# Designing a minibinder for a carboxypeptidase regulatory-like domain

The target is a carboxypeptidase regulatory-like domain-containing protein from Planctomycetaceae. Its binding site is a stretch of β-strand surface bordered by loops and short helical segments.

Target sequence: MRIRSLVAVCVLGLATGCGGDSGDKPELVLQPVTGTVKVDGQPAEGVSVTFVPADGAGPEQVAASGTTDSSGQFSLNVSPDEEGVPAGKYRVLVSKIVKPDGTPLGPDEMAADAGAENVLPPVYQDPAQTPLGADVPEGGKSFDFEVKGS

Starting binder, 67 residues in three helices: QREYYERAYRYIIKFLRQGNFPLAIYLLKQLLKYGRGSEEAYEIIRRVLKIFLKIRRRRRRKKLLKQ

Predicted complex (target, then binder):
């Protein structure tokens, strides 16, 4: 006669089983984040910028990314439909992966299959080695990153 | 939270396809930490491993063809 046989049956199962709830979205609090990337002092187009939560972050922080435009400006999204990034501390990674014809790697393409290469130093793609970081406040912020091309 | 795991999965797969294994592993470690024994997290890890093995087979085959 132990309690483990009855307690688990009704409460979570019924709520979950009836949980075809179309409005159940994660509650991220997203801050507007923009910025620039310069490579060797020049605005750089087509640079992928990724913010990843720093060590010790909780589940309220998630990765976000963006790509610089022709002015070297970017804005961050956590997904295509979710603009911004949660407040908190991030490690910042940058890359520019291009195919031999100079065009960007497509989202379903494998870099090895397309012959694509990153033209920025590998230190900027390694979360343990990147010198770039960001502390995103409530209300958002603009960040200007200086990257060495070699 | 199912959207958290799927969002993390998309980023992990993106960086695997780019050949950025340090970043993919970093994000995978964060997923494991947040998951805390969650079956959803372990399912995502199994999916990532299947794709990682496919990527390694493709890269190994490409190296052999270049020789």
């Amino acid at each position: 006669m132990r309690i483990r046989s009855l307690v688990a049956v009704c409460v979570l199962g019924l709520a979950t089983g009836c949980g075809g709830d179309s409005g159940d979205k994660p509650e991220l609090v997203l801050q507007p984040v923009t910025g620039t990337v310069k490579v060797d002092g020049q605005p750089a187009e087509g640079v992928s910028v990724t913010f990843v939560p720093a060590d010790g972050a909780g589940p309220e922080q998630v990765a976000a990314s963006g790509t610089t435009d022709s002015s070297g400006q970017f804005s961050l999204n956590v997904s295509p439909d979710e603009e911004g990034v949660p407040a908190g501390k991030y490690r910042v990674l940058v890359s520019k992966i291009v195919k031999p014809d100079g065009t960007p790697l497509g989202p379903d393409e494998m870099a090895a299959d397309a012959g694509a290469e990153n033209v920025l130093p590998p230190v900027y793609q390694d979360p343990a080695q990147t010198p770039l970081g960001a502390d995103v406040p409530e209300g958002g912020k603009s960040f200007d990153f200086e990257v060495k091309g070699s | 939270q199912r959207e958290y795991y799927e969002r993390a999965y998309r980023y992990i797969i993106k960086f695997l396809r780019q050949g950025n294994f340090p970043l993919a592993i970093y994000l995978l470690k964060q997923l494991l930490k947040y998951g805390r024994g969650s079956e959803e997290a372990y399912e995502i890890i199994r999916r990532v491993l299947k794709i990682f093995l496919k990527i390694r087979r493709r890269r190994r085959r490409k190296k052999l063809l270049k020789q």

Binder helices 1 and 2 lie across target strand residues T50, V52, S65 and L93 and reach the surrounding loops, while helix 3 meets target M110 and D113. Each round makes replacements in the parent sequence, the best binder so far, and is compared with it. All structures and binding effects here are computed, not measured in a laboratory.

## Round 1: N20Y+L23Y+L27Y

These replacements give a large predicted loss. In the parent, binder N20 hydrogen-bonds to the backbone of target Q125, L23 rests on target L93 and P127, and L27 on target V52. The tyrosine variant cannot be placed reliably on the target. Crowding by the rings is plausible, but no single replacement can be blamed.

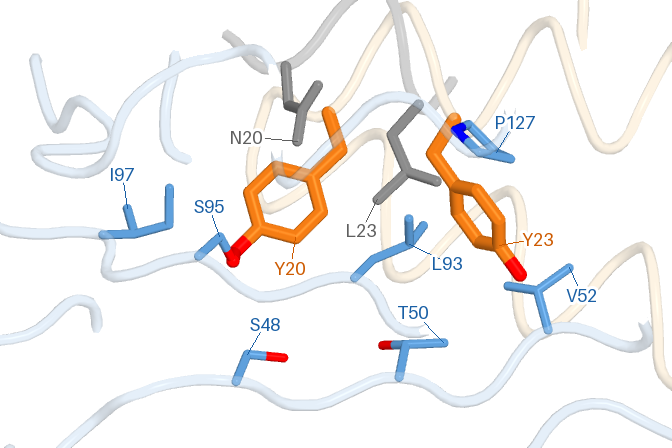
L23Y and N20Y near target V52, L93 and P127, with old side chains gray, new ones orange and target residues blue. These views use one predicted model apiece and draw its polar contacts as dashes; the text follows the consensus of the predictions, so the two can differ.

## Round 2: E3L+Y11E+L27R+I55P

The modelled interaction gets weaker. Binder Y11 lies along target A63, A64 and S65, hydrogen-bonding to S65 and N77; glutamate holds only A63. Binder R27 merely grazes target V52, P55 loses target M110, L3 finds no steady partner, and the binder shifts. Lost nonpolar contact may contribute, as may proline's tendency to break helices.

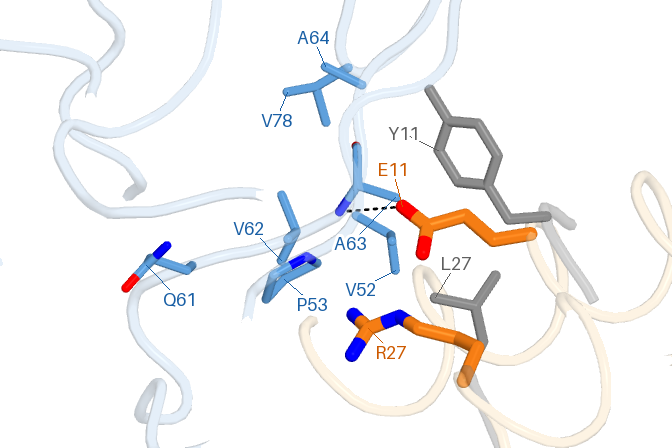
Y11E and L27R beside target V52, A63 and A64.

## Round 3: R7K+K33R+K62E

This variant comes out behind in the prediction. Binder K7 keeps arginine's salt bridge to target E82 but loses its contact with L28 and V78. Binder E62 puts a negative charge near target D113, and R33 remains peripheral. Both the lost packing and the repulsion could matter.

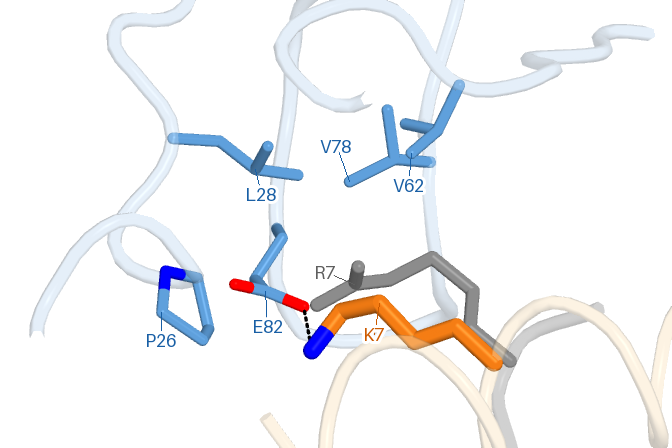
R7K among target L28, V78 and E82.

## Round 4: L23G

Glycine here brings a predicted gain and is carried forward. Leucine's contact with target L93 and P127 gives way to a faint touch on Q125 and P127, and the binder resettles. Binder Y11 now reaches target T50 and F15 reaches V52, while Y4 trades target V62 for P59. Y11 also loses its bond to target N77.

Glycine usually destabilizes a helix, so the benefit probably comes from making room for other side chains to seat against the strands.

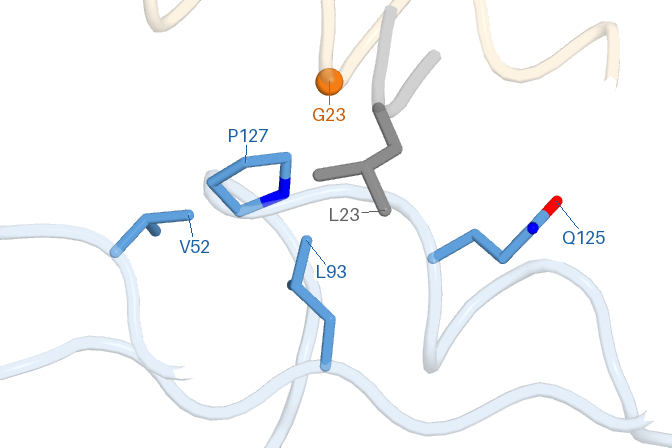
L23G near target L93, Q125 and P127.

## Round 5: L32S

The prediction is essentially unchanged, and the parent stays. Neither leucine nor serine at binder position 32 contacts the target steadily, which fits the indifference to size and polarity.

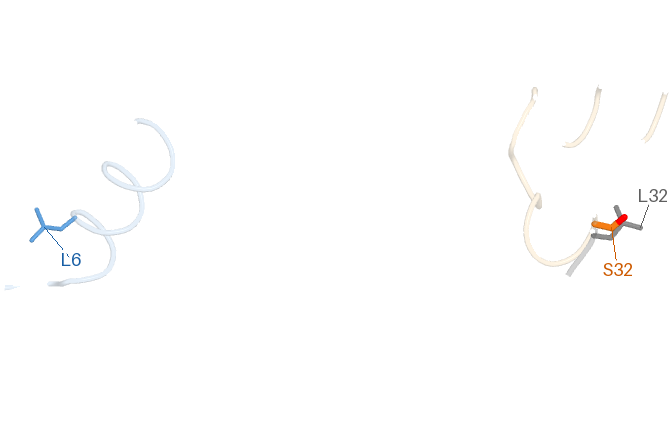
L32S, shown with target L6.

## Round 6: K14R

This replacement comes out level with the parent and is not kept. Both side chains are long, positive donors that hydrogen-bond to target S65, so they appear to do the same job.

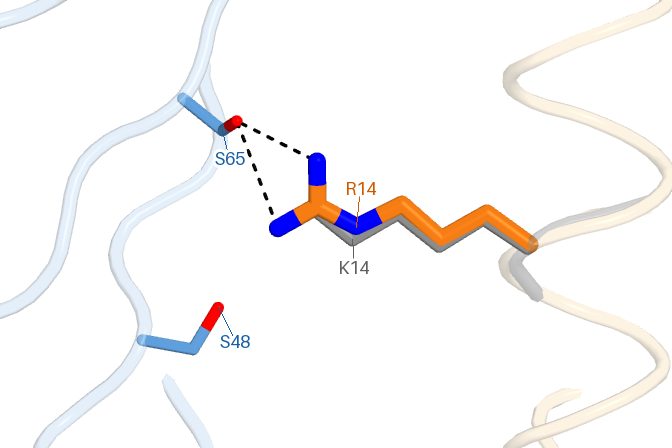
K14R beside target S48 and S65.

## Round 7: E3W+P22F+E43W

The result is a predicted loss. Binder W3 lies against target K25 and P26 but gives up glutamate's salt bridge to K25. Binder F22 touches target D126 as proline does, and W43 has no steady contact. Elsewhere, binder Y11 gains backbone bonds while Y26 loses its bond to target D55. The added rings find little new surface, though these mixed changes leave the cause uncertain.

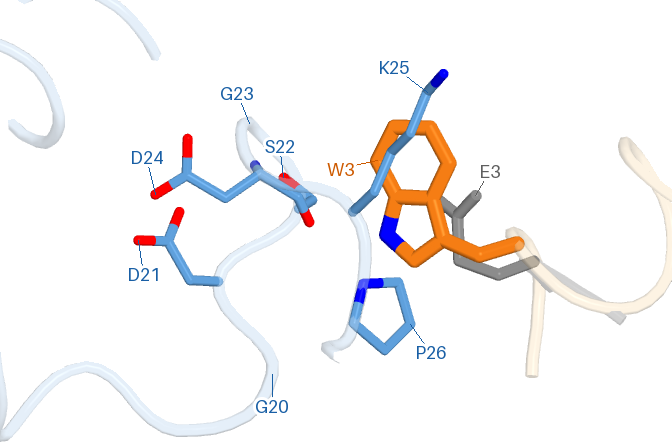
E3W beside target K25 and P26.

## Round 8: Q1S+E3R+R7L

The modelled interaction gets stronger, and this variant becomes the parent sequence. The salt bridge to target E82 passes from binder position 7 to R3, one helical turn away, which leaves target K25 and touches L28. Binder L7 nestles against target V62 and V78, and Y11 gains backbone hydrogen bonds to target N77 and V78. Position 1 stays out of steady contact.

The likely advantage is a division of labor, with leucine covering the valines and arginine pairing with the acid, although neither is tested alone.

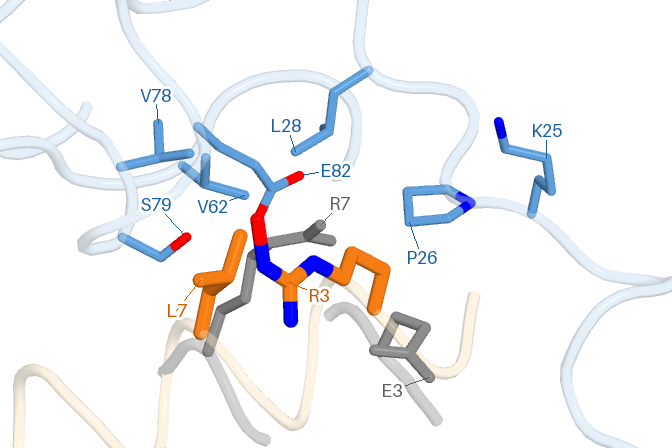
R7L and E3R among target L28, V62, V78 and E82.

## Round 9: N20G+P22L+Y26F+L27Y

This set comes out far behind in the prediction. Binder G20 loses the hydrogen bond to target Q125. Binder F26 still covers target V52 and P127 but, lacking a hydroxyl, drops the backbone bonds to P53 and D55. Binder Y27 leaves target V52 for contact and a hydrogen bond with A63, while L22 stays on D126. The lost polar anchors and the change over V52 are both plausible causes.

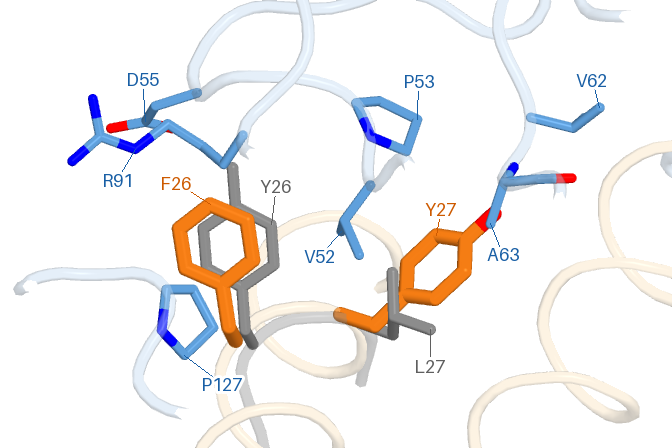
Y26F and L27Y around target V52, P53, D55 and A63.

## Round 10: Q18I+Y34R+R36K

The modelled interaction holds steady, so nothing is carried forward. Binder I18 touches target I97 just as glutamine does, and position 36 stays off the target. Binder Y34 lies along target A57 to P59 and bonds to the A57 backbone; arginine instead bonds to the backbone of G58 and Q61. This looks like an even exchange on that loop.

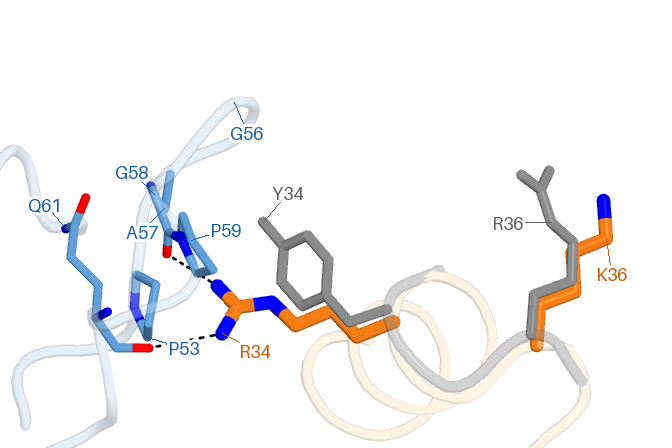
Y34R and R36K, with the target loop from G56 to Q61.

## Round 11: R10Y+G19N+Y34R

There is no clear predicted gain or loss, and the parent stays. Binder Y10, like arginine, only skims target V78 and P80, and N19 brushes A111 and A112. Binder R34 bonds to the backbone of target G58, P59 and Q61, perhaps offsetting losses such as the salt bridge from binder R17 to target D108.

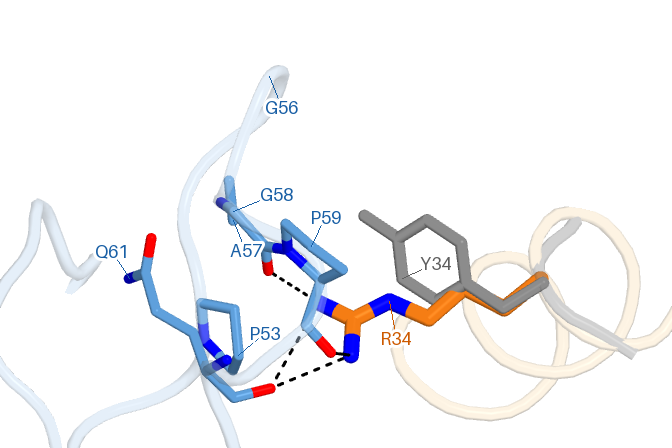
Y34R beside target G58, P59 and Q61.

## Round 12: Y11R

Arginine ties with the parent in the prediction and is not adopted. It keeps contact with target T50 and A63 and a hydrogen bond to S65, but loses tyrosine's backbone bonds to S65, N77 and V78. The contacts do not explain why this costs so little. Reaching T50 and S65, which the glutamate of round 2 fails to do, may be the important part.

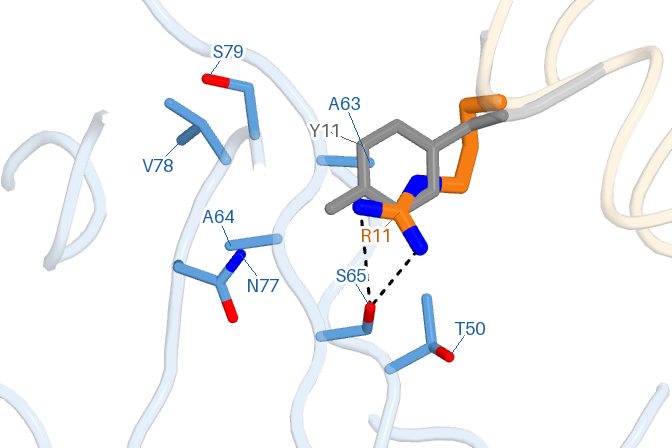
Y11R among target T50, A63, S65 and V78.

## Round 13: Y4R+R10Y+Y34R+K66R

The combination comes out ahead in the prediction and becomes the parent sequence. Where binder Y4 only touches target P59, R4 hydrogen-bonds to its backbone and extends along E60 and V62. Binder R34 again bonds to target G58 and Q61, Y10 stays marginal, and R66 makes no steady contact.

Because R10Y and Y34R bring no gain in round 11, Y4R is the likeliest contributor, though it is not isolated. Arginine suits a loop with exposed carbonyls and an acidic residue.

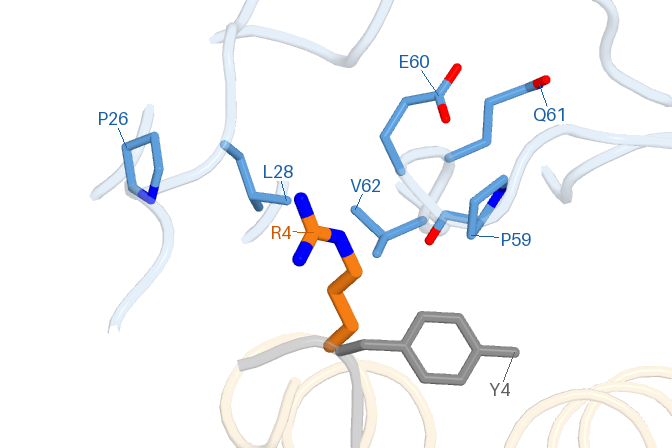
Y4R against target P59, E60 and V62.

## Round 14: R4F+Y26R+Q30H

A predicted loss follows. Binder F4 retains only target V62, giving up P59 and E60. Binder R26 keeps the bond to target P53 and adds a salt bridge to D55, but leaves V52. Binder H30 moves its backbone bond from target P53 to Q61, while R34 switches from G58 and Q61 to P59. The new salt bridge apparently cannot make up for the contacts surrendered.

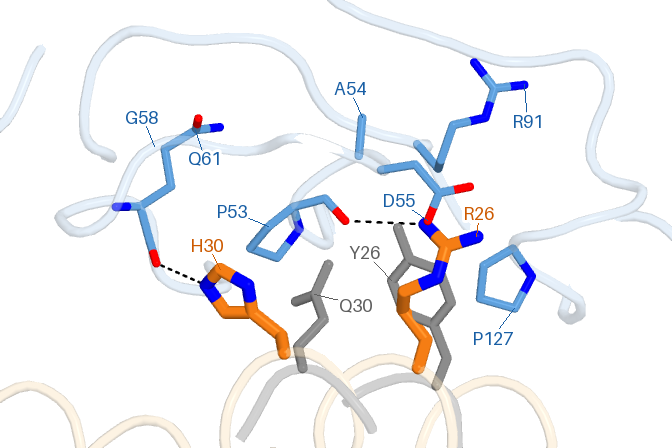
Y26R and Q30H near target P53, D55 and Q61.

## Round 15: G19N+Q30M+Y42K

The variant is neither ahead nor behind in the prediction and is set aside. Binder M30 replaces glutamine's hydrogen bond to target P53 with nonpolar contact on the same residue, suggesting that either will serve. Position 19 still just brushes target A111, and position 42 has no steady partner.

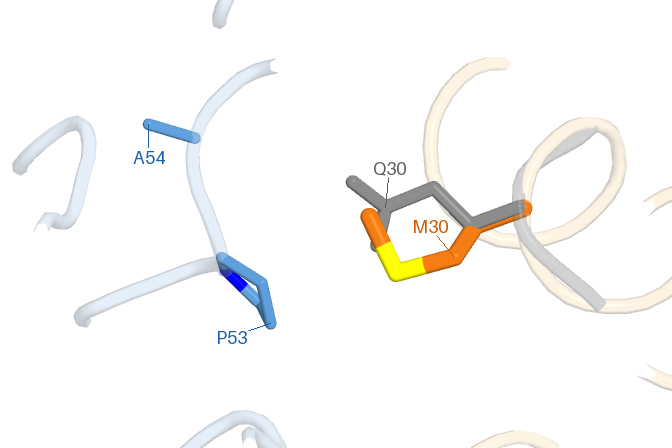
Q30M beside target P53 and A54.

## Round 16: G19N

Alone, this replacement leaves the modelled interaction about the same, and the parent stays. Binder N19 grazes target A112 as well as A111, probably too lightly to matter.

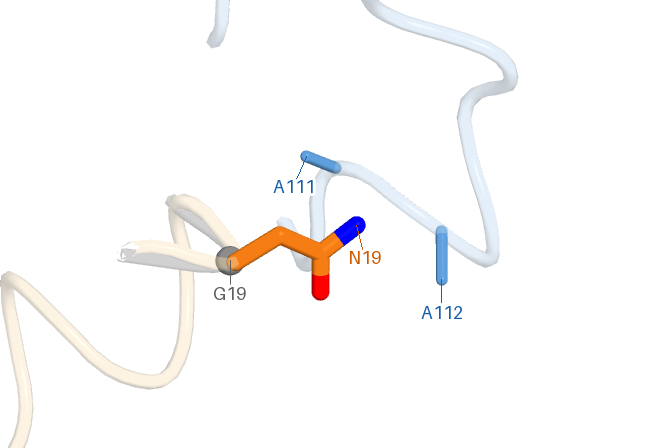
G19N near target A111 and A112.

## Round 17: Q18E+G23A+Q30M

The prediction again shows no real change, and the parent is retained. Binder E18 keeps contact with target I97, and M30 rests on P53. Binder A23 reaches target P127, while F15 loses V52 and K14 loses its bond to S65. A methyl group at position 23 thus seems tolerable, at least in this combination.

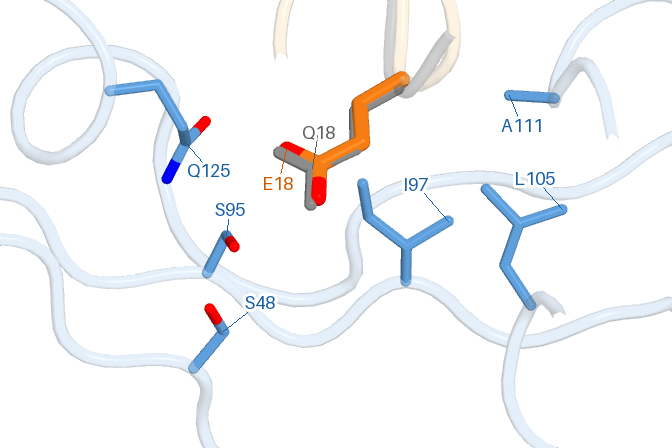
Q18E near target S95, I97 and L105.

## Round 18: L7F+R17L+N20D+L27V

The modelled interaction gets much weaker. Binder L17 keeps its contact with target M110 and its backbone bond to A111 but loses the D108 salt bridge. Binder D20 loses the bond to the backbone of target Q125, as expected when an amide donor becomes a carboxylate. The shorter V27 hardly reaches target V52. Binder F7 adds target L28, but Y11 loses V78. Any of these losses could contribute.

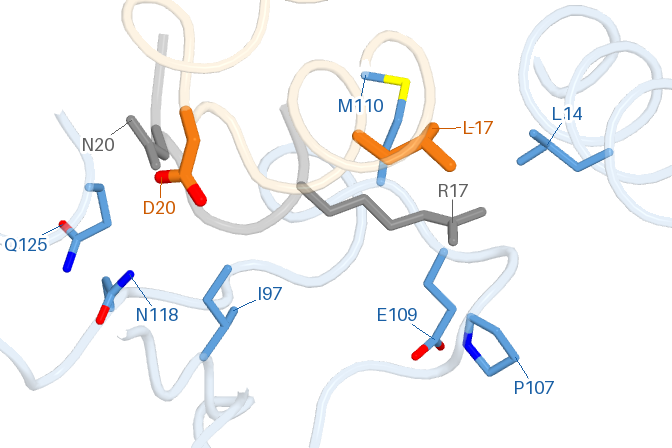
R17L and N20D near target M110 and Q125.

## The resulting design

The best design is the round 13 variant, carrying Q1S+E3R+Y4R+R7L+R10Y+L23G+Y34R+K66R. It shows a large predicted gain over the start, and its interface is modelled with confidence.

Final sequence: SRRRYELAYYYIIKFLRQGNFPGAIYLLKQLLKRGRGSEEAYEIIRRVLKIFLKIRRRRRRKKLLRQ

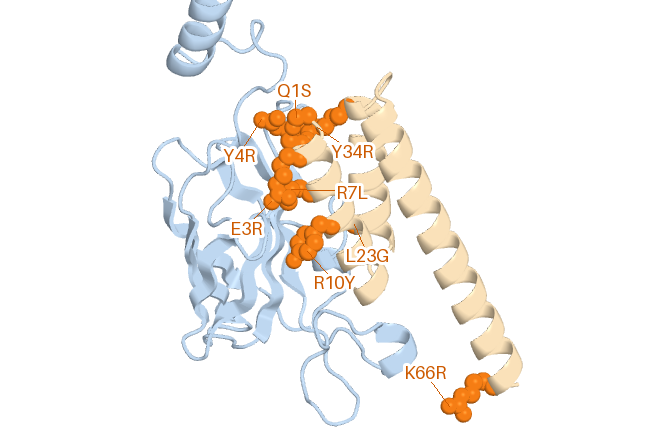
The final complex, with the target pale blue, the binder pale orange and side chains that differ from the start as orange spheres.

## What this target wants

At the center, the predictions favor nonpolar cover of target T50, V52 and L93 by binder F15, Y26 and L27, with a small residue at position 23. Glycine there is the only gain traced to a single replacement. Position 11 does well with tyrosine or arginine reaching target T50 and S65, and position 14 with lysine or arginine.

On helix 1, they favor leucine at 7 against target V62 and V78, arginine at 3 for target E82, and arginine at 4 along the P59 loop. Positive charge also appears suited to the opposite edge, where binder R17 meets target D108, and R58 and K62 meet D113.

The predictions favor keeping binder N20 and Y26, which hydrogen-bond to the target backbone, along with L27. Every variant altering one of them falls behind, though always with other replacements present. On similarly indirect evidence, avoid bulk at 23, an acid near target D113 and proline within helix 3. Binder positions 18, 19, 30, 32 and 34 appear more forgiving.